Substitutions in a minibinder against a bacterial serine/threonine kinase

The starting design is a 94-residue minibinder that lays two helices and a trailing loop against a bacterial non-specific serine/threonine protein kinase. Every structure and binding effect described here is computed, not measured.

Target sequence: MAKDILHVGGFTILRRIGTGARSTIYLATDDEDKTKVALKRVIFQRPEDLRIFEQVQTEFKVARRLDHPYIRKCHKLKKVRSMLKVKEMLLAMEYFDGKNLEDCPTLSLGDVLLVFRMIATALNAMHQQGYVHCDVKPNNILMSKSGSIKIIDLGQSCRIGTVKRRIQGTPDYIAPEQVRRKPLGPKTDIFNLGATMYWAMTGKHAPTLIPKKNKFGLPVTEPRRAPNEIKKRIPVGVSKLVMDCIEDDPANRPRNMMTVISRLDLMVHSILAAR

Starting design: DEETLRETERLYRAGQRVIEEFRRRGITPKTLRRFLDIQAKRGKLRAGAPSVELENFINDKMTELYHLLFKLRILQGVAPPKSDDDAFPIGKRR

Predicted structure:
């Protein structure tokens, strides 16, 4: 079979580099200027795909307001129409040659803290612009071989104070206010970040309001354990920061992302100085 | 390897520039540690505080410095833990 060159909406598709919920991500070139891009393609096939179109539009809008080195830039949003109906969307984004955190090599504790310090900085920048990411998790963080970091997938982002019309978030990282459909804010991202740190340090998922189920479909309830109860070498201060971030009541979490950053800096300083 | 040495020198020079920016502003290591202690304890800055721009500068430059440190550690191969007890599972197959 002869190899076909695929052209879509002013882009030349080179290869597929990822898949998401109802979307495909390609390495592509922009036909206008020949630049290399990551191209998110969503094809409308079902009525529920309209929600994915809304998420792509949200991602473009929010990313354009956030000129930050740790947040993947979005360049263009193209709508491909048939008659008056949008049948697909193409989101051209900064190409970043990296792996999600689930696929990265293991790191020392100090280096894990440095990674999360950088992630927290990006989230703080979003919060200062009035936005909440709402879906912080290992799959939404890319790291290159050289240690560069990008937060991706801003499709669930919203303004501070938003109440979503349905439960949105990733079950293993979802904050209580996301499940309860209460107003979302910076402390929502603090919870998601804390759950991500919990995973990064222990290899286990922190408990959320969406209980895990066994193979019979029945809820499994496990005792809440601190990271240093699972891995003794984790200093008490690090373990406490993680557990503070995942408090059920937002009022009991760190006051803001700057508090998280400052606590991370003190822990990083202490750990690297001891070595 | 030549590319590794060139990148190491680039990262080191970038770190030295950040340190010089701190020095020009009179920010010493002791002053910086005190700033971090205060920020960690307070948690919330007062709106309109005169030092907000200084705090943003310090936090931005600390971010840059820690990121450069992380990249140097990756490049030099220091990141892998020496034992399973020191390993922390960013990555799958835990």
């Amino acid at each position: 079979m002869a190899k076909d060159i695929l052209h879509v909406g002013g882009f030349t598709i080179l290869r597929r580099i990822g898949t998401g919920a109802r979307s495909t991500i390609y390495l592509a070139t922009d036909d206008e200027d020949k630049t290399k891009v990551a191209l998110k393609r969503v094809i409308f096939q079902r009525p529920e795909d309209l929600r994915i179109f809304e998420q792509v539009q949200t991602e473009f809008k929010v990313a354009r307001r956030l000129d930050h080195p740790y947040i993947r830039k979005c360049h263009k949003l193209k709508k491909v129409r048939s008659m008056l109906k949008v049948k697909e969307m193409l989101l051209a984004m900064e190409y970043f040659d990296g792996k999600n955190l689930e696929d990265c090599p293991t790191l020392s504790l100090g280096d894990v803290l440095l990674v999360f310090r950088m992630i927290a900085t990006a989230l703080n920048a979003m919060h200062q612009q009035g936005y909440v990411h709402c879906d912080v998790k290992p799959n939404n963080i890319l790291m290159s071989k050289s240690g560069s970091i990008k937060i991706i997938d801003l499709g669930q982002s919203c303004r501070i104070g938003t109440v979503k019309r349905r439960i949105q978030g990733t079950p293993d990282y979802i904050a209580p206010e996301q499940v309860r459909r209460k107003p979302l804010g910076p402390k929502t991202d603090i919870f998601n970040l804390g759950a991500t740190m919990y995973w990064a340090m222990t290899g286990k998922h922190a408990p959320t309001l969406i209980p895990k189920k066994n193979k019979f479909g029945l809820p499994v309830t496990e005792p809440r354990r601190a990271p240093n109860e699972i891995k003794k070498r984790i200093p008490v201060g690090v373990s406490k920061l993680v557990m503070d971030c995942i408090e059920d009541d937002p009022a009991n979490r760190p006051r803001n992302m700057m508090t998280v950053i400052s606590r991370l800096d003190l822990m990083v300083h202490s750990i690297l100085a001891a070595r | 390897d030549e590319e590794t040495l060139r990148e190491t020198e680039r990262l080191y020079r970038a770190g030295q520039r950040v340190i010089e920016e701190f020095r020009r502003r009179g920010i010493t290591p002791k002053t910086l540690r005190r700033f971090l202690d205060i920020q960690a304890k307070r948690g919330k800055l007062r709106a309109g505080a005169p030092s907000v721009e200084l705090e943003n500068f310090i936090n931005d430059k600390m971010t840059e410095l820690y990121h450069l440190l992380f990249k140097l550690r990756i490049l030099q191969g220091v990141a892998p833990p020496k034992s399973d007890d020191d390993a922390f599972p960013i990555g799958k197959r835990r």

The binder's helix 2 rests against target S262, D265 and L266. From helix 3, binder Y66, H67 and F70 meet a largely nonpolar surface around target L114 and M118, while R73 forms a salt bridge with target D111. The binder's C-terminal loop runs past target R233 and makes backbone hydrogen bonds with L107, L101 and E102. Each candidate is made from, and compared with, the incumbent, the best design so far.

1. What do F70L and I74L, both in helix 3, do to the design? They are predicted to weaken binding greatly, so the starting design stays. Binder F70 had nestled among target L107, L114, V115, M118 and M143, while I74 only grazed the target. The candidate cannot be placed reliably, so neither new contacts nor blame can be assigned.

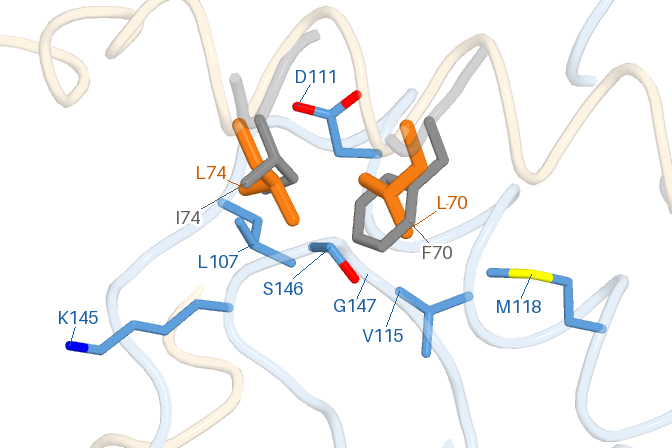
F70L and I74L near target L107, V115, M118 and K145, with old side chains gray, new ones orange and target residues blue. In every panel, a dashed line is a polar contact in that particular model; the text follows the consensus of the predictions, so the two can differ.

2. How does A40L in helix 2 fare alongside F70I? The pair comes out far behind in the prediction and is dropped. Binder A40 had sat against target S262, and again no dependable pose emerges. Added bulk at 40 or loss of the ring at 70 could be responsible, but neither is tested alone.

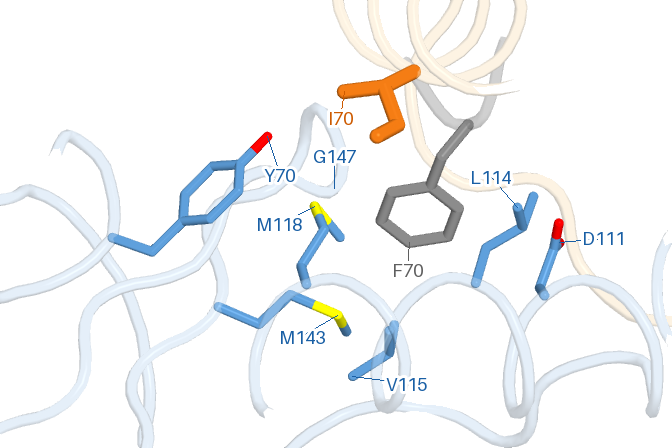
F70I with target Y70, L114, V115, M118 and M143.

3. What about two tyrosines in the loop, P80Y and F88Y? Predicted affinity increases, and this candidate becomes the incumbent. Binder P80 had no lasting contact, whereas Y80 lies against target P105 and L107, and its neighbours A79 and P81 gain contacts with target D111 and T106. Y88 keeps the phenylalanine's partners, including target L109, M201 and I234. The added packing around 80 is a plausible cause, though the substitutions are not separated.

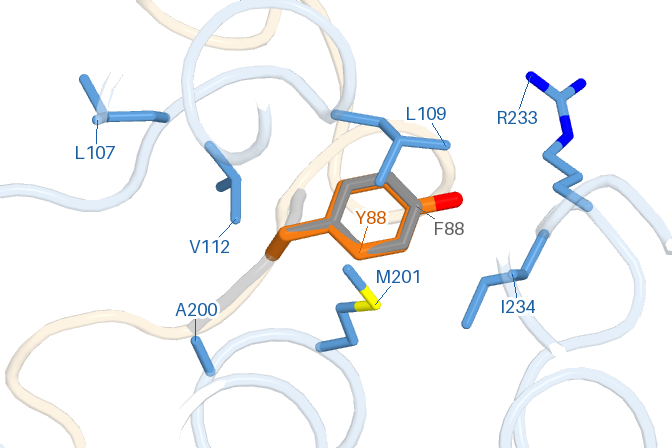
F88Y with target L107, L109, M201 and I234.

4. Do Y66N and L69Y in helix 3 change the picture? Predicted binding is about the same, and neither is kept. Binder N66 loses the tyrosine's packing against target V268 but still touches L114 and hydrogen-bonds to D265. Y69 rests on target L272, which the leucine only brushed, so gains and losses may cancel.

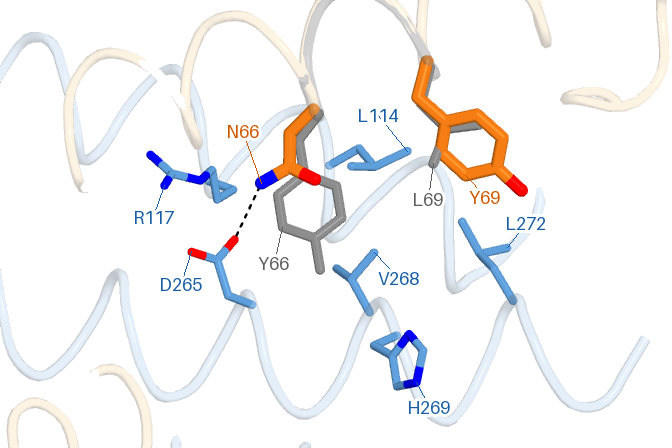
Y66N and L69Y with target L114, D265, V268 and L272.

5. What follows from the loop substitutions D86E and Y88N? The prediction hardly moves, and the incumbent stays. Binder E86 gives up the salt bridge to target R233. The small, polar N88 retains only target L109, losing the ring's other partners and the backbone hydrogen bond to L107. New packing by binder I90 on target L107 and A200 may compensate.

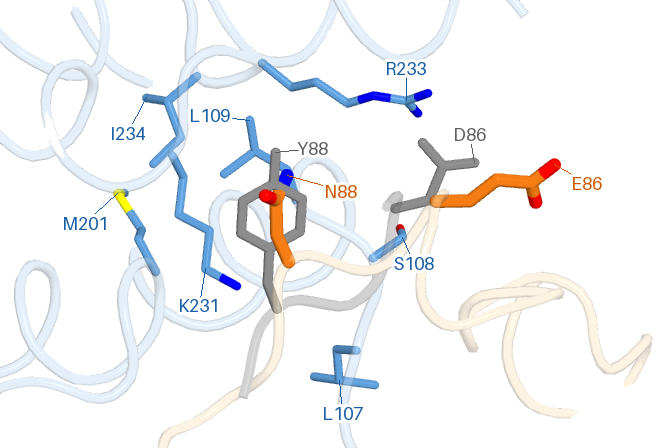
Y88N and D86E with target L109, M201, K231 and R233.

6. How does the loop respond to P81L with Y88F? By the model, this candidate is about as likely to bind as the incumbent, which stays. Unlike proline, leucine has a backbone NH to donate, and binder L81 gains a backbone hydrogen bond with target T106. F88 remains against target L109 and I234 but loses its backbone bond to L107, perhaps an even trade.

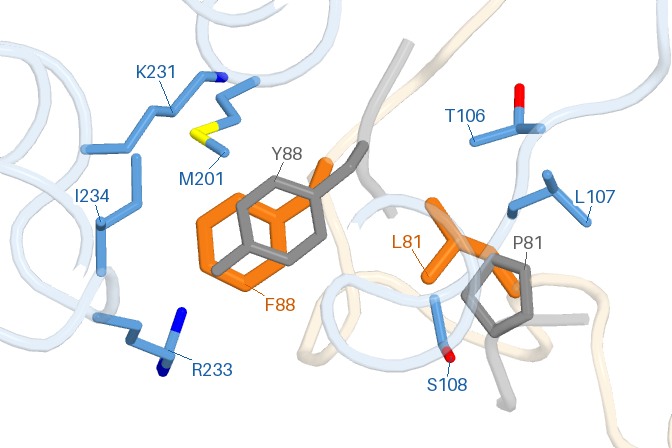
Y88F and P81L with target T106, L107, K231 and I234.

7. What happens with R42L in helix 2 and P89F in the loop? They are predicted to boost binding greatly, and both are carried forward. Binder P89 only skimmed the surface, whereas F89 packs against target A200 and forms a backbone hydrogen bond with it. L42 loses the arginine's hydrogen bond to target R255 and has no stable partner. Elsewhere on helix 2, contacts shift from target D265 and L266 to H269 and L272. The new loop bond, the changed helix packing or both could explain the gain.

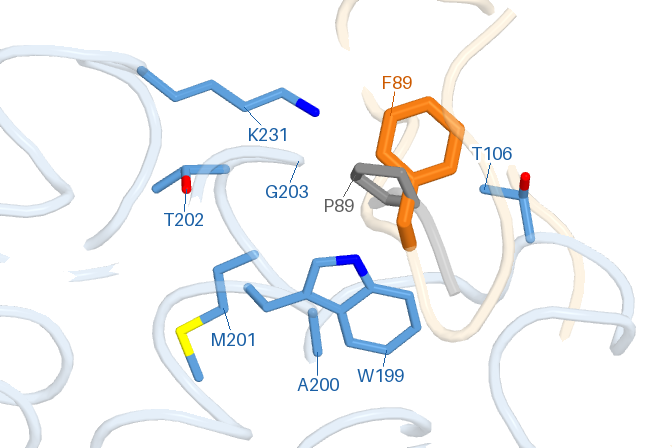
P89F with target W199, A200, M201 and G203.

8. Do D85E and R93G in the loop make a difference? Predicted affinity holds steady, and the incumbent remains. The longer binder E85 adds a salt bridge to target R233, while position 93 has no steady contact before or after. Taken with candidate 5, this suggests that charge pairing with target R233 counts for little.

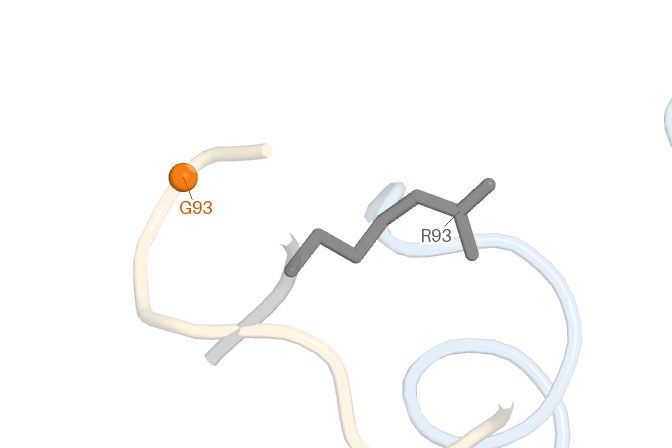
R93G, with the old binder laid onto the new pose and no target residue near enough to draw.

9. Where do Y88V and I90Y, both in the loop, leave the design? It comes out level in the prediction and is not adopted. Binder V88 leaves the patch around target L109 and I234 for T106, while Y90 exchanges target L101, V112 and V115 for W199. The loop seems able to find other packing of similar worth.

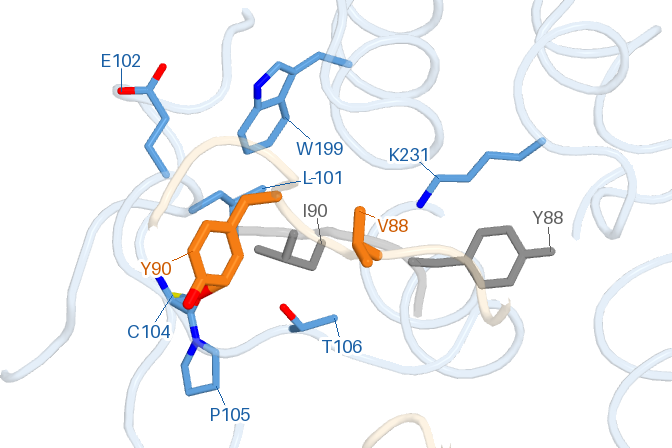
Y88V and I90Y with target L101, T106, W199 and K231.

10. What comes of R33H in helix 2 with F70V in helix 3? Predicted binding is essentially unchanged, and neither is retained. Binder H33 preserves the hydrogen bond to the backbone of target A273 and adds packing there. V70 reaches only target L114 and M118. The ring is thus dispensable in this setting, so the predicted losses in candidates 1 and 2 may reflect their other substitutions, side-chain shape or the earlier design.

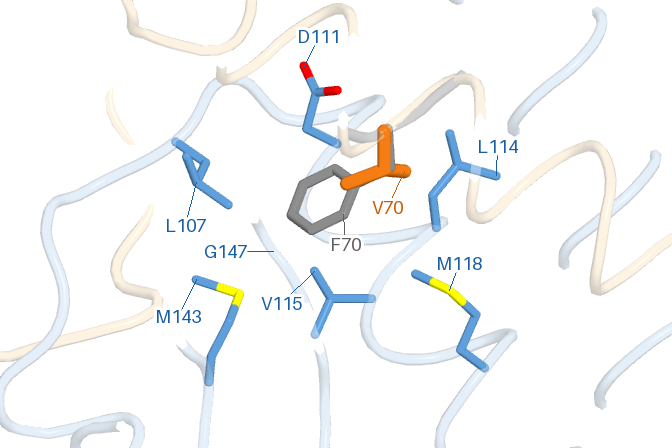
F70V with target L107, L114, V115, M118 and M143.

11. How do L69M in helix 3 and Y80F in the loop compare with the incumbent? They are predicted neither to strengthen nor to weaken binding appreciably, and are set aside. Binder M69 reaches target L114, where leucine only grazed L272. F80 holds on to target L107 but loses P105, suggesting that the tyrosine hydroxyl is not essential.

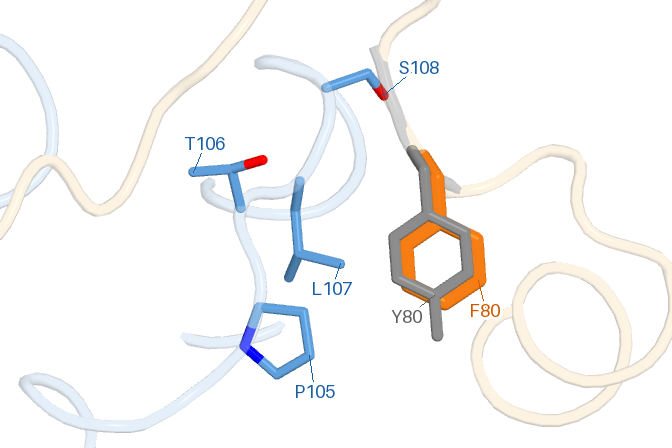
Y80F with target P105, T106, L107 and S108.

12. What is the effect of E55I in helix 3 and I90R in the loop? The prediction is a near tie, so the incumbent stands. Binder I55 touches target M258 as glutamate did. The charged R90 abandons the nonpolar target L101, V112 and V115 and scarcely reaches G203. The contacts do not explain why this costs so little.

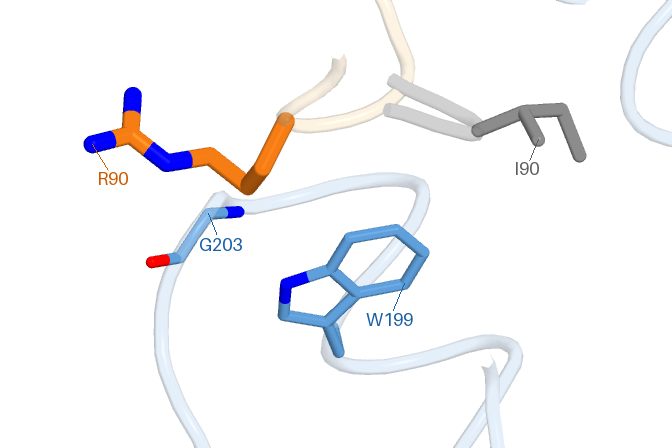
I90R with target W199 and G203, the old binder laid onto the new pose.

13. What if helix 2 takes L36F and R46N? Predicted affinity decreases sharply, and both are discarded. Binder L36 had fitted against target H269, L272 and A273, but the bulkier F36 only brushes D265 and L266. The short, neutral N46 loses arginine's salt bridge to target D265 and hydrogen bond to S262, although it removes a like-charge encounter with R117. Binder L32, N56 and N59 lose contacts too, suggesting that one or both substitutions unsettle the two helices.

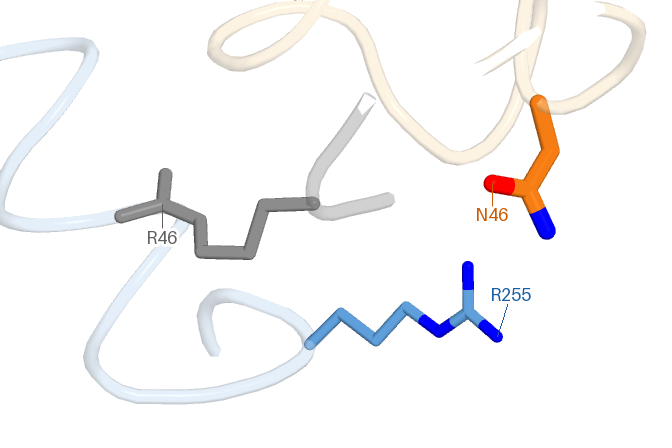
R46N with target R255, the old binder laid onto the new pose.

14. How do Y88F and I90P play out in the loop? By the model, binding is about equally likely, and the incumbent is kept. Binder F88 preserves most of the tyrosine's contacts, including the backbone bond to target L107. P90 trades target L101, V112 and V115 for W199 and A200, apparently another acceptable nonpolar surface.

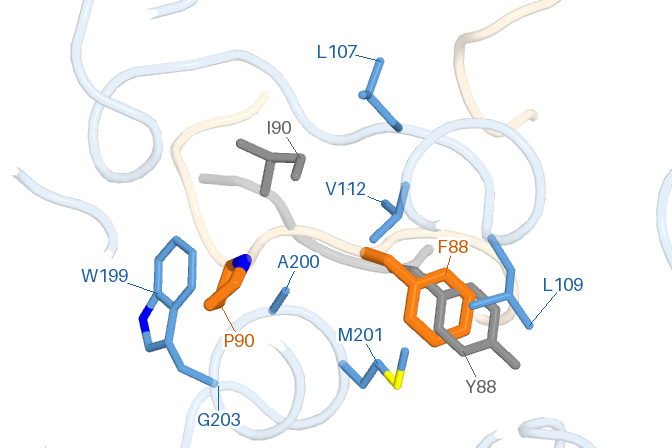
Y88F and I90P with target L107, L109, W199 and A200.

The best design overall is candidate 7. It carries R42L, P80Y, F88Y and P89F, and comes out far ahead of the start in the prediction, with a confidently modelled interface.

Final design: DEETLRETERLYRAGQRVIEEFRRRGITPKTLRRFLDIQAKLGKLRAGAPSVELENFINDKMTELYHLLFKLRILQGVAYPKSDDDAYFIGKRR

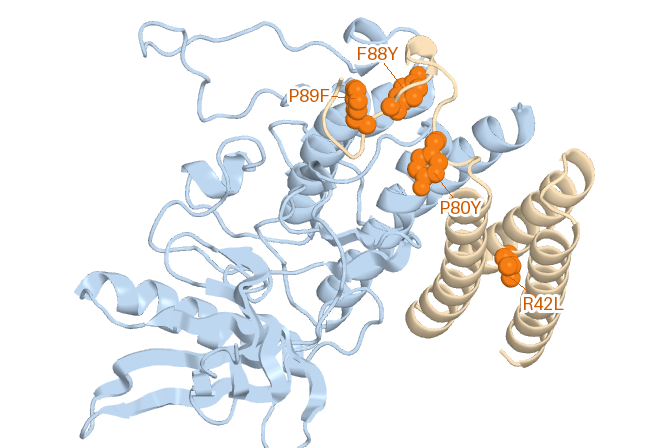
The final complex, with the target pale blue, the binder pale orange and side chains that differ from the start as orange spheres.

The predictions favor a binder whose helix 2 keeps leucine at 36 against target H269 and L272, and arginine at 46 beside target D265. Along helix 3, the best design places nonpolar F70 by target L114 and M118, supported by polar contacts from binder N59, T63, H67, K71 and R73, which are never varied. In the loop, the predictions favor an aromatic residue at 80 against target L107, and phenylalanine at 89 with its backbone bonded to target A200. These arrive with F88Y and R42L respectively, so the credit is shared. Binder positions 88 and 90 accept varied side chains, and an extra salt bridge to target R233 brings no evident predicted gain. The changes to avoid are the pairs predicted to diminish binding greatly: L36F with R46N and, at least in the starting design, F70L with I74L or F70I with A40L.